The target is a DUF6415 family natural product biosynthesis protein from Streptomyces.

Target sequence: MATTEQHHRPTATDIARDVQLAESLARWPGDQRAQACRERLRDYIQLLADPAETQVRLMPTSRARDVAEQSIRHARRLLADGRHGDPGACLALLAGAVRHLMQYAGMPR

Starting antibody Fv, with heavy (HC) and light (LC) chains each numbered sequentially: VH: QVQLVQSGAEVKKPGASVKVSCKGSGYTFDLYFLHWVRQAPGQRLEWIGEILPGEDFTKYNQKFKGRVTLTVDISASTAYMELSSLRSEDTAVYYCARGGWLNPSNAFDIWGQGTLVTVSS VL: DVVMTQSPLSLPVTPGEPASISCRSSQSLSRSGFGNYLNWYLQKPGQSPQLLIYGISNRASGVPDRFSGSGSGTDFTLKISRVEAEDVGVYYCMQSGYKVITFGQGTKVEIK

Computed backbone of the complex, before any changes:
């Protein structure tokens, strides 16, 4: 159904593949795909942060919950930092953040 | 269950090419990088390159620049490594290995059984 | 390329005793904001390598808890708390944080 334009929403597989791609692009930041991949990962953090936080708030108080809450805060902080620093480090951080958010949001791989 | 199965041993003359296959099963083939690594007799492991199936994304160790090509056939869940202009120094066991999705360190969590390529006159 | 240097290269051990293998990288693997890009493999005689430790200190699935990894920066250690006969083989460290992925020379662990 396409009467109202909808952007393609990424599947869990799409996001997981981009995380894998970003892990390699972190070693090859001059590759022409690096900037686009970085922007998609930032979009995934936007998409996943609130669902991940919702699921984590349902967890009983535990060290695991504390670690998950910290991971979500770090992911949100990555969005705030902009584009400064080593491009490879930026991709690696974003890839890790997205991986954690997928796990906390309960997305299948 | 999850496994990588490689093609059989090859004997080649200098100057020829070899193409080694690596069939993946038991997992979502196009989600994971496949890496190629070789080990000459008594030597350390040496990384050749990587490919992400379904993406036009392939990277090579510059040591093999111009001589190695990595490809995939997603419908057959099979990756290929072709090495051209073979020399006696290319005699080695060639492995394919899967990059682990769950670990951010790019560790290789599943390895093929290896393919011996012997280059001799 | 990042050079990975292992020590010792040969490690004869008595079963039941501890073993320790050192790995040094020519560049830091603990870059700010990166994951930990140091991994350990065991290649038993006649077999393919198998993953033991990923990300410095995480045991791969099925790896006994007598194996542990530690380290940071450029210096890393794999420890086996009590060596068993099935632990013989060549141990490799690998860095996966730079363009070309590179391995150490290997440490051959064998029974005295």
């Amino acid at each position: 159904m396409a009467t109202t334009e909808q952007h393609h929403r990424p599947t869990a597989t799409d996001i997981a593949r981009d995380v894998q791609l970003a892990e390699s692009l972190a070693r090859w930041p001059g590759d022409q795909r690096a900037q686009a991949c970085r922007e998609r990962l930032r979009d995934y953090i936007q998409l996943l942060a609130d669902p991940a936080e919702t699921q984590v708030r349902l967890m009983p108080t535990s060290r695991a919950r504390d670690v998950a809450e910290q991971s979500i805060r770090h992911a949100r902080r990555l969005l705030a930092d902009g584009r400064h620093g080593d491009p490879g480090a930026c991709l690696a951080l974003l890839a890790g953040a997205v991986r954690h958010l997928m796990q906390y949001a309960g997305m299948p791989r | 269950q999850v496994q990588l199965v490689q093609s059989g041993a090859e004997v080649k003359k200098p100057g020829a090419s070899v193409k080694v296959s690596c069939k993946g099963s038991g997992y979502t083939f196009d989600l994971y990088f496949l890496h190629w690594v070789r080990q000459a007799p008594g030597q350390r492991l040496e990384w050749i390159g990587e490919i992400l199936p379904g993406e036009d994304f392939t990277k090579y160790n510059q040591k093999f620049k111009g001589r190695v090509t990595l490809t995939v056939d997603i419908s057959a869940s099979t990756a290929y490594m072709e090495l051209s202009s073979l020399r006696s120094e290319d005699t080695a066991v060639y492995y394919c290995a899967r990059g682990g999705w769950l670990n951010p360190s790019n560790a290789f969590d599943i390895w093929g059984q290896g393919t011996l390529v012997t280059v001799s006159s | 390329d990042v050079v990975m240097t292992q020590s010792p290269l040969s490690l004869p051990v008595t079963p039941g005793e501890p073993a320790s293998i050192s790995c040094r990288s020519s560049q830091s693997l603990s870059r700010s904001g990166f994951g930990n890009y140091l991994n350990w493999y065991l290649q038993k005689p006649g077999q393919s390598p198998q993953l033991l430790i990923y990300g410095i200190s995480n045991r791969a699935s099925g790896v006994p808890d007598r194996f542990s990894g530690s380290g940071s920066g450029t210096d890393f250690t794999l420890k086996i708390s009590r060596v068993e006969a099935e632990d013989v083989g060549v141990y490799y460290c690998m860095q996966s944080g730079y363009k070309v992925i590179t391995f150490g020379q290997g440490t051959k662990v064998e029974i005295k």

All structures and binding effects here come from computation rather than measurement.

## Design 1: HC 30 and 106

Predicted affinity for the HC D30T plus HC N106H variant goes up. In CDR-H1, threonine gives up the aspartate's salt bridge and backbone hydrogen bond to target R17. In CDR-H3, the asparagine only grazes target E23 and R27, whereas histidine rests against target S24 and hydrogen-bonds to its backbone. HC W101 loses contact with target M102. The histidine may outweigh these losses, but neither swap is tested alone. Both enter the parent sequence, on which the next design is built.

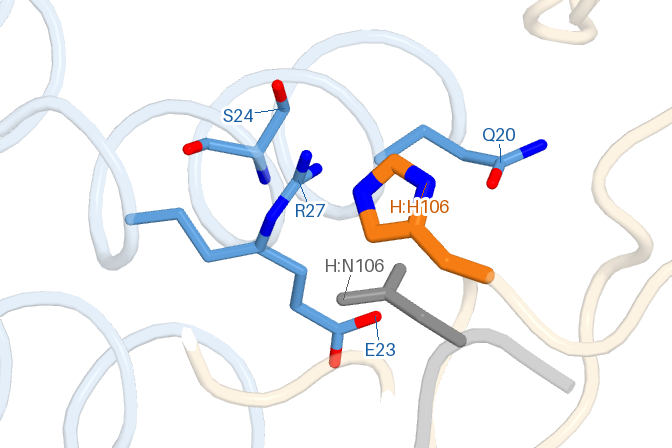
HC N106H, with the old side chain in gray, the new one in orange, and target Q20, E23, S24 and R27 in blue. Each close-up shows one of several predicted models, with close polar atoms joined by dashes; a bond that most other predictions lack is treated as absent in the text.

## Design 2: HC 31

Consider HC L31D. Relative to the parent sequence, predicted affinity is raised. Aspartate drops the leucine's packing against target A16 and R17 but keeps the backbone hydrogen bond to target Q20. Elsewhere, HC W47 meets target W28, and HC L102 and N103 engage target R99. An acid may suit this arginine-bearing surface, although no salt bridge appears. The swap is kept.

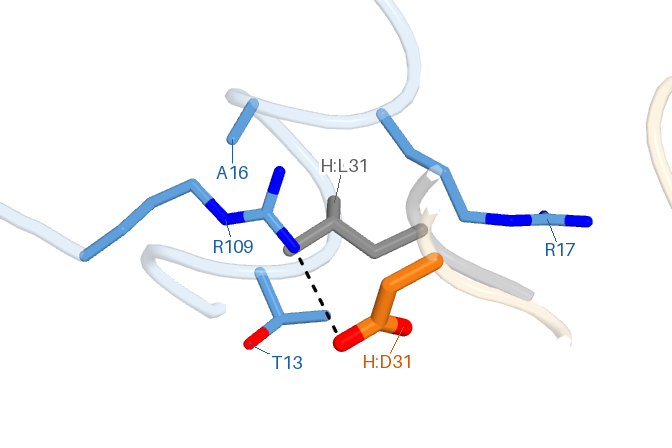
HC L31D beside target T13, A16, R17 and R109.

## Design 3: LC 96 and 99

With LC S96E and LC K99L installed, the antibody is predicted to be a far inferior binder. Glutamate, like serine, only brushes target R27. Leucine preserves the lysine's backbone hydrogen bond to target R27 and its contact with target W28. However, hydrogen bonds from HC S105 to target E23 and from HC L102 to target R99 vanish, suggesting that the more negative CDR-L3 disturbs CDR-H3. Neither swap is kept.

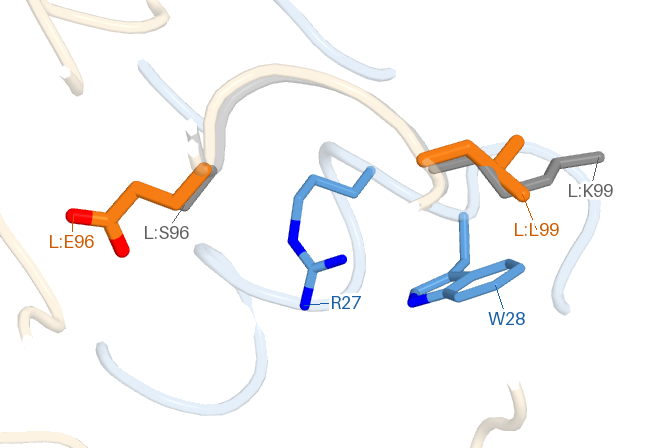
LC K99L and S96E near target R27 and W28.

## Design 4: HC 57 and LC 34

Computed affinity for the HC F57L plus LC F34G variant falls sharply. HC F57 spans target L21, S24, L25 and R33, while leucine reaches only L21 and R33. Glycine removes the LC ring that lies against target G88 and A92. Lost aromatic coverage is a likely cause, though each site's share is unknown. The parent sequence stands.

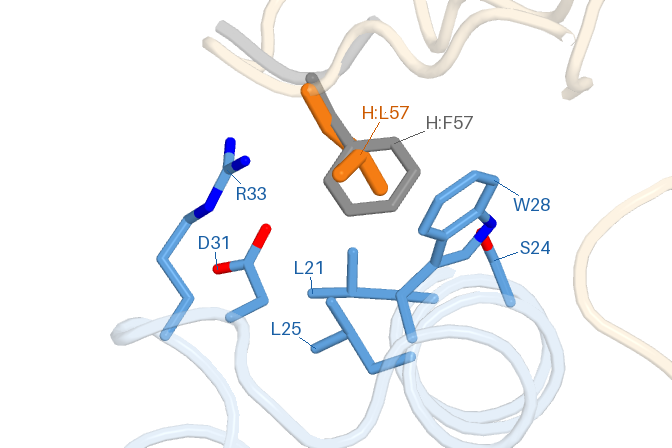
HC F57L among target L21, S24, L25 and R33.

## Design 5: HC 54 and LC 34

Consider HC G54R with LC F34E. Expected affinity is greatly lowered, and the antibody cannot be placed reliably on the target. In the parent sequence, HC G54 lies near target R17, and LC F34 covers target G88 and A92. The new arginine could repel target R17, and glutamate is probably a poor match for a small nonpolar patch. Both swaps are dropped.

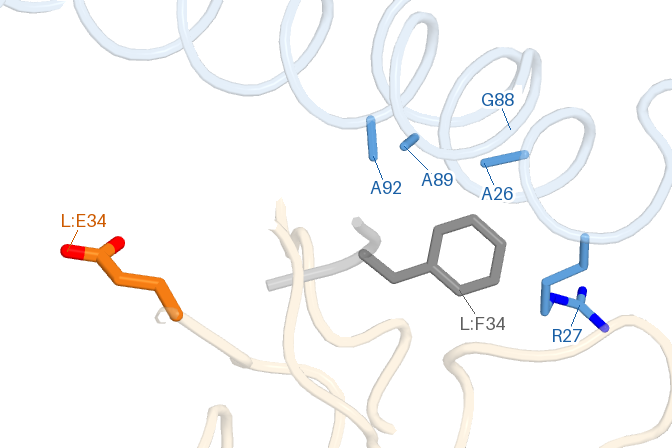
LC F34E laid onto the parent's pose, near target A26, G88, A89 and A92.

## Design 6: HC 32 and 105

With HC Y32H and HC S105G installed, the design is modelled as a superior binder. Histidine, like tyrosine, stays at the fringe of target Q20. Glycine sheds the serine's side-chain hydrogen bonds to target E23 and R99 but retains the backbone bond to E23. Nearby, HC F33 gains a backbone hydrogen bond to target Q20, HC W101 trades target Q20 for A12, and HC L102 reaches target A16. Glycine may let CDR-H3 settle more comfortably, but the credit belongs to the pair, and both join the parent sequence.

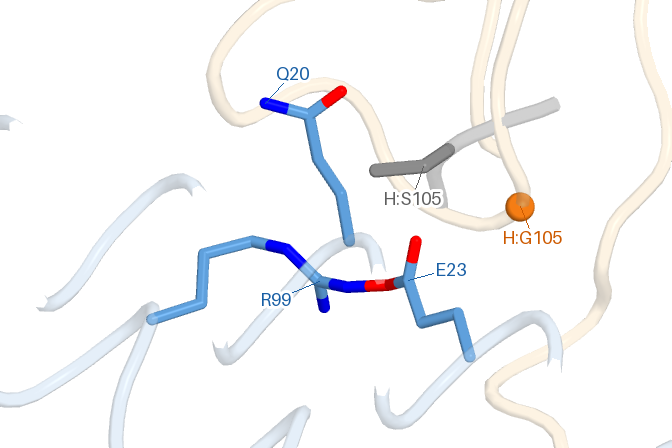
HC S105G with target Q20, E23 and R99.

## Design 7: HC 55 and 105

Predicted affinity for the HC E55Q plus HC G105Y variant drops steeply. HC position 55 remains marginal to target R17. Tyrosine loses the glycine's backbone bond to target E23 and finds no lasting replacement. The pose shifts, and HC F33 and H106 lose their hydrogen bonds to target Q20, which suggests there is too little room for a ring at HC 105. The parent sequence is unchanged.

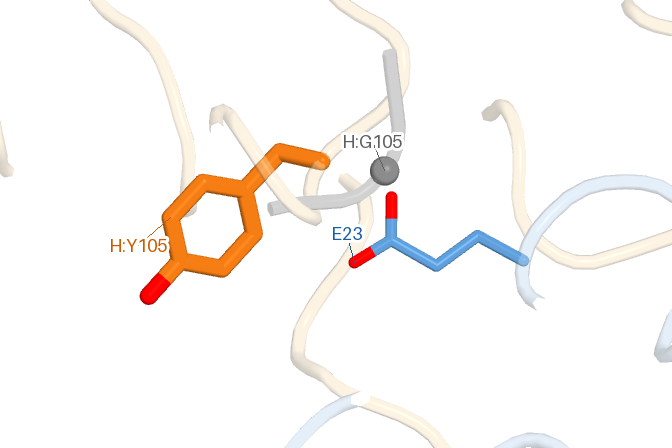
HC G105Y next to target E23.

## Design 8: HC 33 and LC 37

Consider HC F33S with LC Y37L. Computed affinity is much lower, and no dependable binding pose emerges. In the parent sequence, HC F33 lies across target Q20, L21 and S24, while LC Y37 touches and hydrogen-bonds to target E23. Serine lacks the ring's surface and leucine lacks the hydroxyl, so either could be responsible. Neither is carried forward.

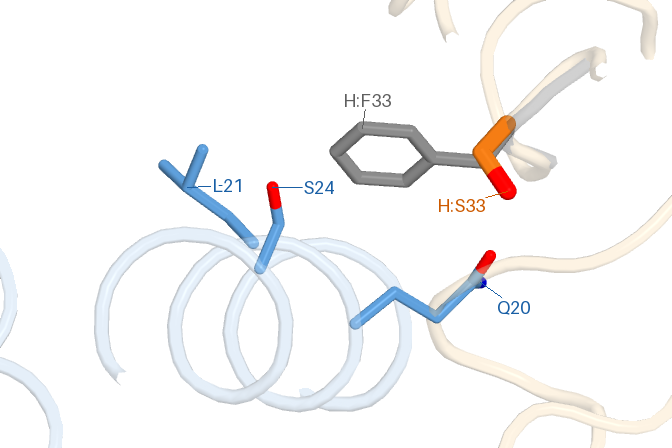
HC F33S laid onto the parent's pose, with target Q20, L21 and S24.

## Design 9: HC 52 and 56

With HC L52M and HC D56G installed, the antibody is expected to be a roughly equivalent binder. Methionine contacts target R17 where leucine contacts target L21. Glycine keeps the hydrogen bond to target R33, which runs through the binder's backbone and so apparently needs no aspartate side chain. The parent sequence is retained.

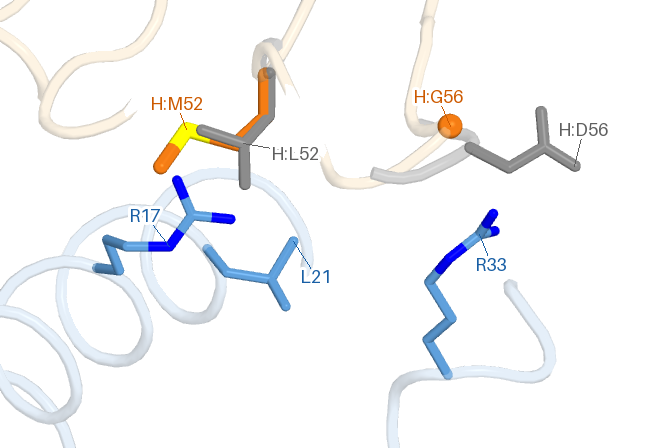
HC L52M and D56G with target R17, L21 and R33.

## Design 10: LC 32 and 96

Modelled affinity for the LC S32K plus LC S96D variant goes far down. LC S32 skims target A89 and L93, and lysine skims only A89. Aspartate remains as loosely associated with target R27 as serine. These contacts do not explain so large a loss, although design 3 also puts an acid at LC 96 and fares badly. Both swaps are discarded.

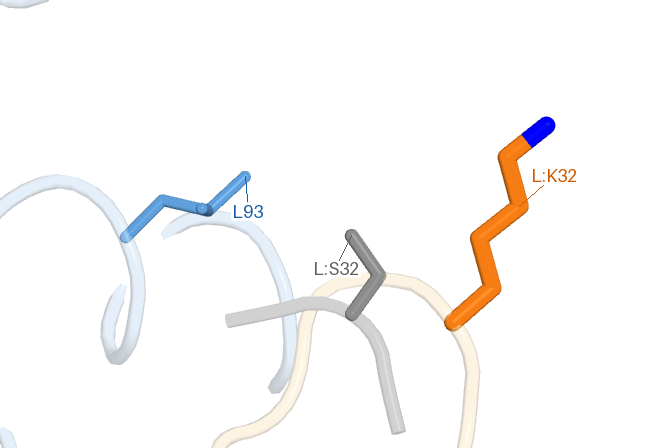
LC S32K near target L93.

## Design 11: HC 33

Consider HC F33T alone. Relative to the parent sequence, predicted affinity is greatly lowered, and the pose becomes uncertain. Threonine, like serine in design 8, is probably too small and polar to replace a ring spanning target Q20, L21 and S24. Here the loss traces to this position alone, and the phenylalanine stays.

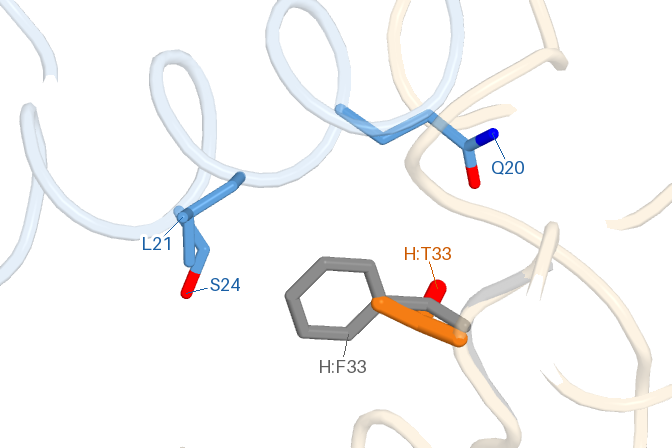
HC F33T laid onto the parent's pose, facing target Q20, L21 and S24.

## Design 12: HC 106 and LC 37

With HC H106N and LC Y37S installed, the design is predicted to bind far more weakly, without a trustworthy pose. The swaps remove the histidine that sits against target Q20 and S24 and bonds to the Q20 backbone, along with the tyrosine that bonds to target E23. The starting antibody docks with HC N106, which casts suspicion on the tyrosine's loss without isolating it. Neither swap is kept.

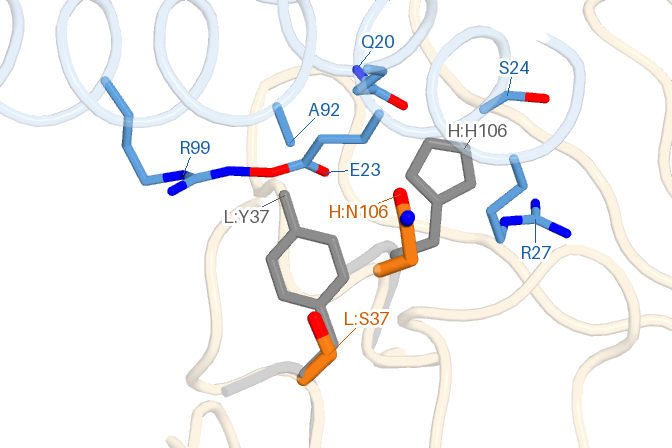
HC H106N and LC Y37S laid onto the parent's pose, around target Q20, E23, S24 and R27.

## Design 13: HC 35

Predicted affinity for the HC H35D variant falls sharply, and its placement on the target is unresolved. The histidine makes only glancing contact with target R27, so direct contacts do not account for the result. This position commonly faces the junction of the two variable domains, where a buried charge could unsettle the loops. The histidine stays.

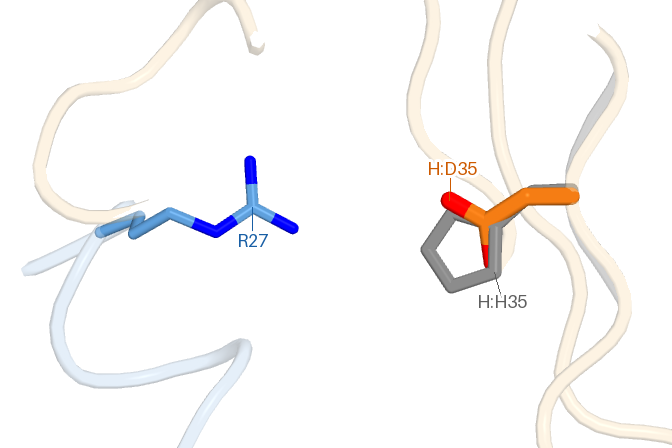
HC H35D near target R27.

## Design 14: LC 99

Consider LC K99R. Computed affinity is neither appreciably raised nor lowered. Arginine reproduces the backbone hydrogen bond to target R27 and the packing against target W28, so either long, positive side chain seems to serve. The parent sequence keeps lysine.

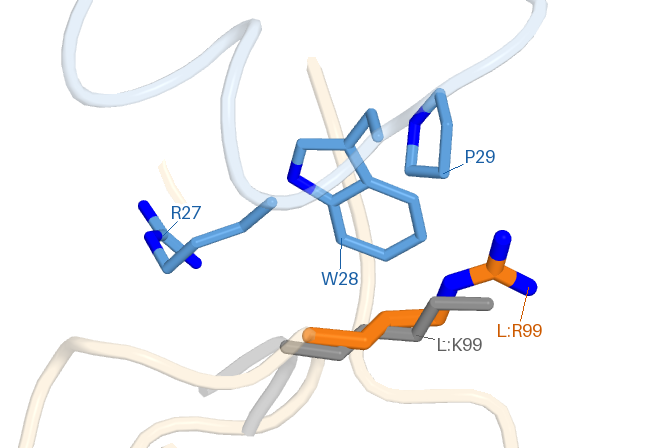
LC K99R with target R27, W28 and P29.

## Design 15: HC 50 and LC 37

With HC E50Y and LC Y37M installed, the antibody is modelled as a far poorer binder with no well-defined pose. In the parent sequence, HC E50 forms a salt bridge with target R27 and hydrogen-bonds to target S24 and W28. Tyrosine replaces that charge with bulk, while methionine cannot donate the LC tyrosine's hydrogen bond to target E23. Either could explain the loss, and both are dropped.

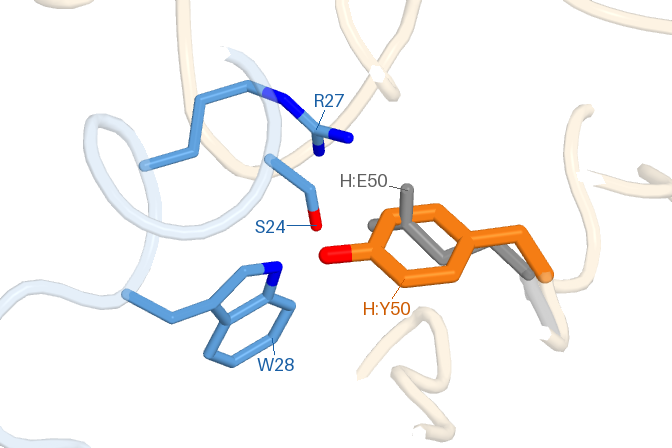
HC E50Y laid onto the parent's pose, with target S24, R27 and W28.

## Design 16: HC 32 and LC 99

Expected affinity for the HC H32L plus LC K99Y variant goes down. Leucine packs more closely on target Q20 than histidine does, and backbone bonding to Q20 moves from HC D31 to HC G99 and G100. Tyrosine retains the lysine's contacts with target R27 and W28. The contacts offer no clear cause, though lost positive charge at LC 99 would also fit designs 3 and 14. Neither swap is kept.

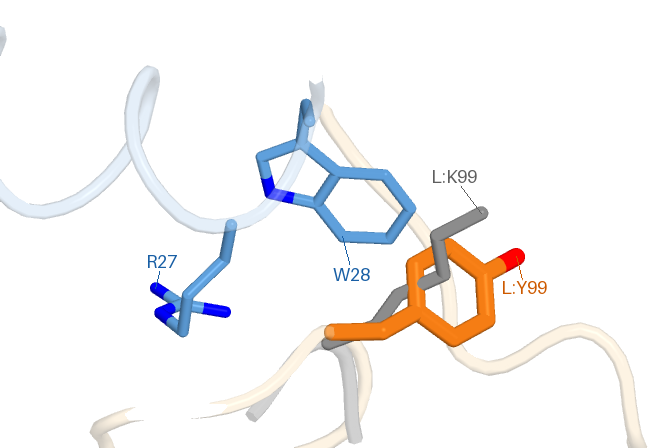
LC K99Y beside target R27 and W28.

## What the predictions favor

Design 6 is the best overall, with predicted binding far better than the starting antibody's. It carries HC D30T, L31D, Y32H, S105G and N106H.

Final sequence: VH: QVQLVQSGAEVKKPGASVKVSCKGSGYTFTDHFLHWVRQAPGQRLEWIGEILPGEDFTKYNQKFKGRVTLTVDISASTAYMELSSLRSEDTAVYYCARGGWLNPGHAFDIWGQGTLVTVSS VL: DVVMTQSPLSLPVTPGEPASISCRSSQSLSRSGFGNYLNWYLQKPGQSPQLLIYGISNRASGVPDRFSGSGSGTDFTLKISRVEAEDVGVYYCMQSGYKVITFGQGTKVEIK

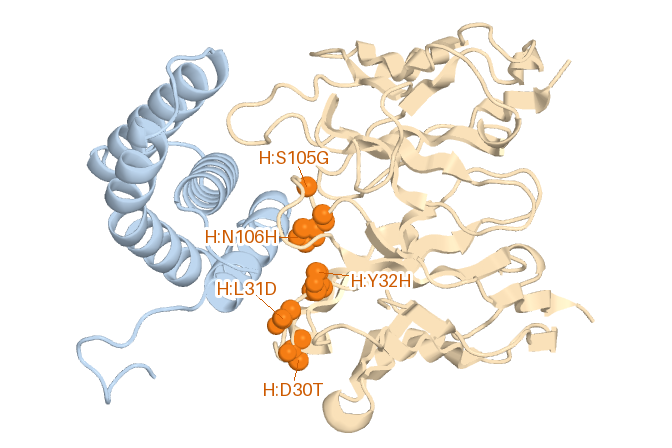
The final complex, with the target in pale blue, the binder in pale orange, and side chains that differ from the start as orange spheres.

The predictions favor aromatic coverage of the target helix around Q20, L21 and S24. The clearest case is HC F33, and paired swaps also support HC F57 on that helix and LC F34 over target G88 and A92. HC W101 and L102 add hydrophobic contact around target A16, though neither is varied.

Around these rings, the favored designs match polar partners: HC E50 with target R27, LC Y37 with target E23, and HC H106 with the backbone of target Q20. They also keep HC 105 small, with its backbone bonded to target E23. That evidence comes from paired swaps, whereas single swaps favor aspartate over leucine at HC 31 and allow lysine or arginine at LC 99. HC 52 and 56 appear tolerant of change.

The predictions argue against shrinking the interface aromatics, adding bulk at HC 105, or placing an acid at HC 35 and probably LC 96, even though both lie near target R27.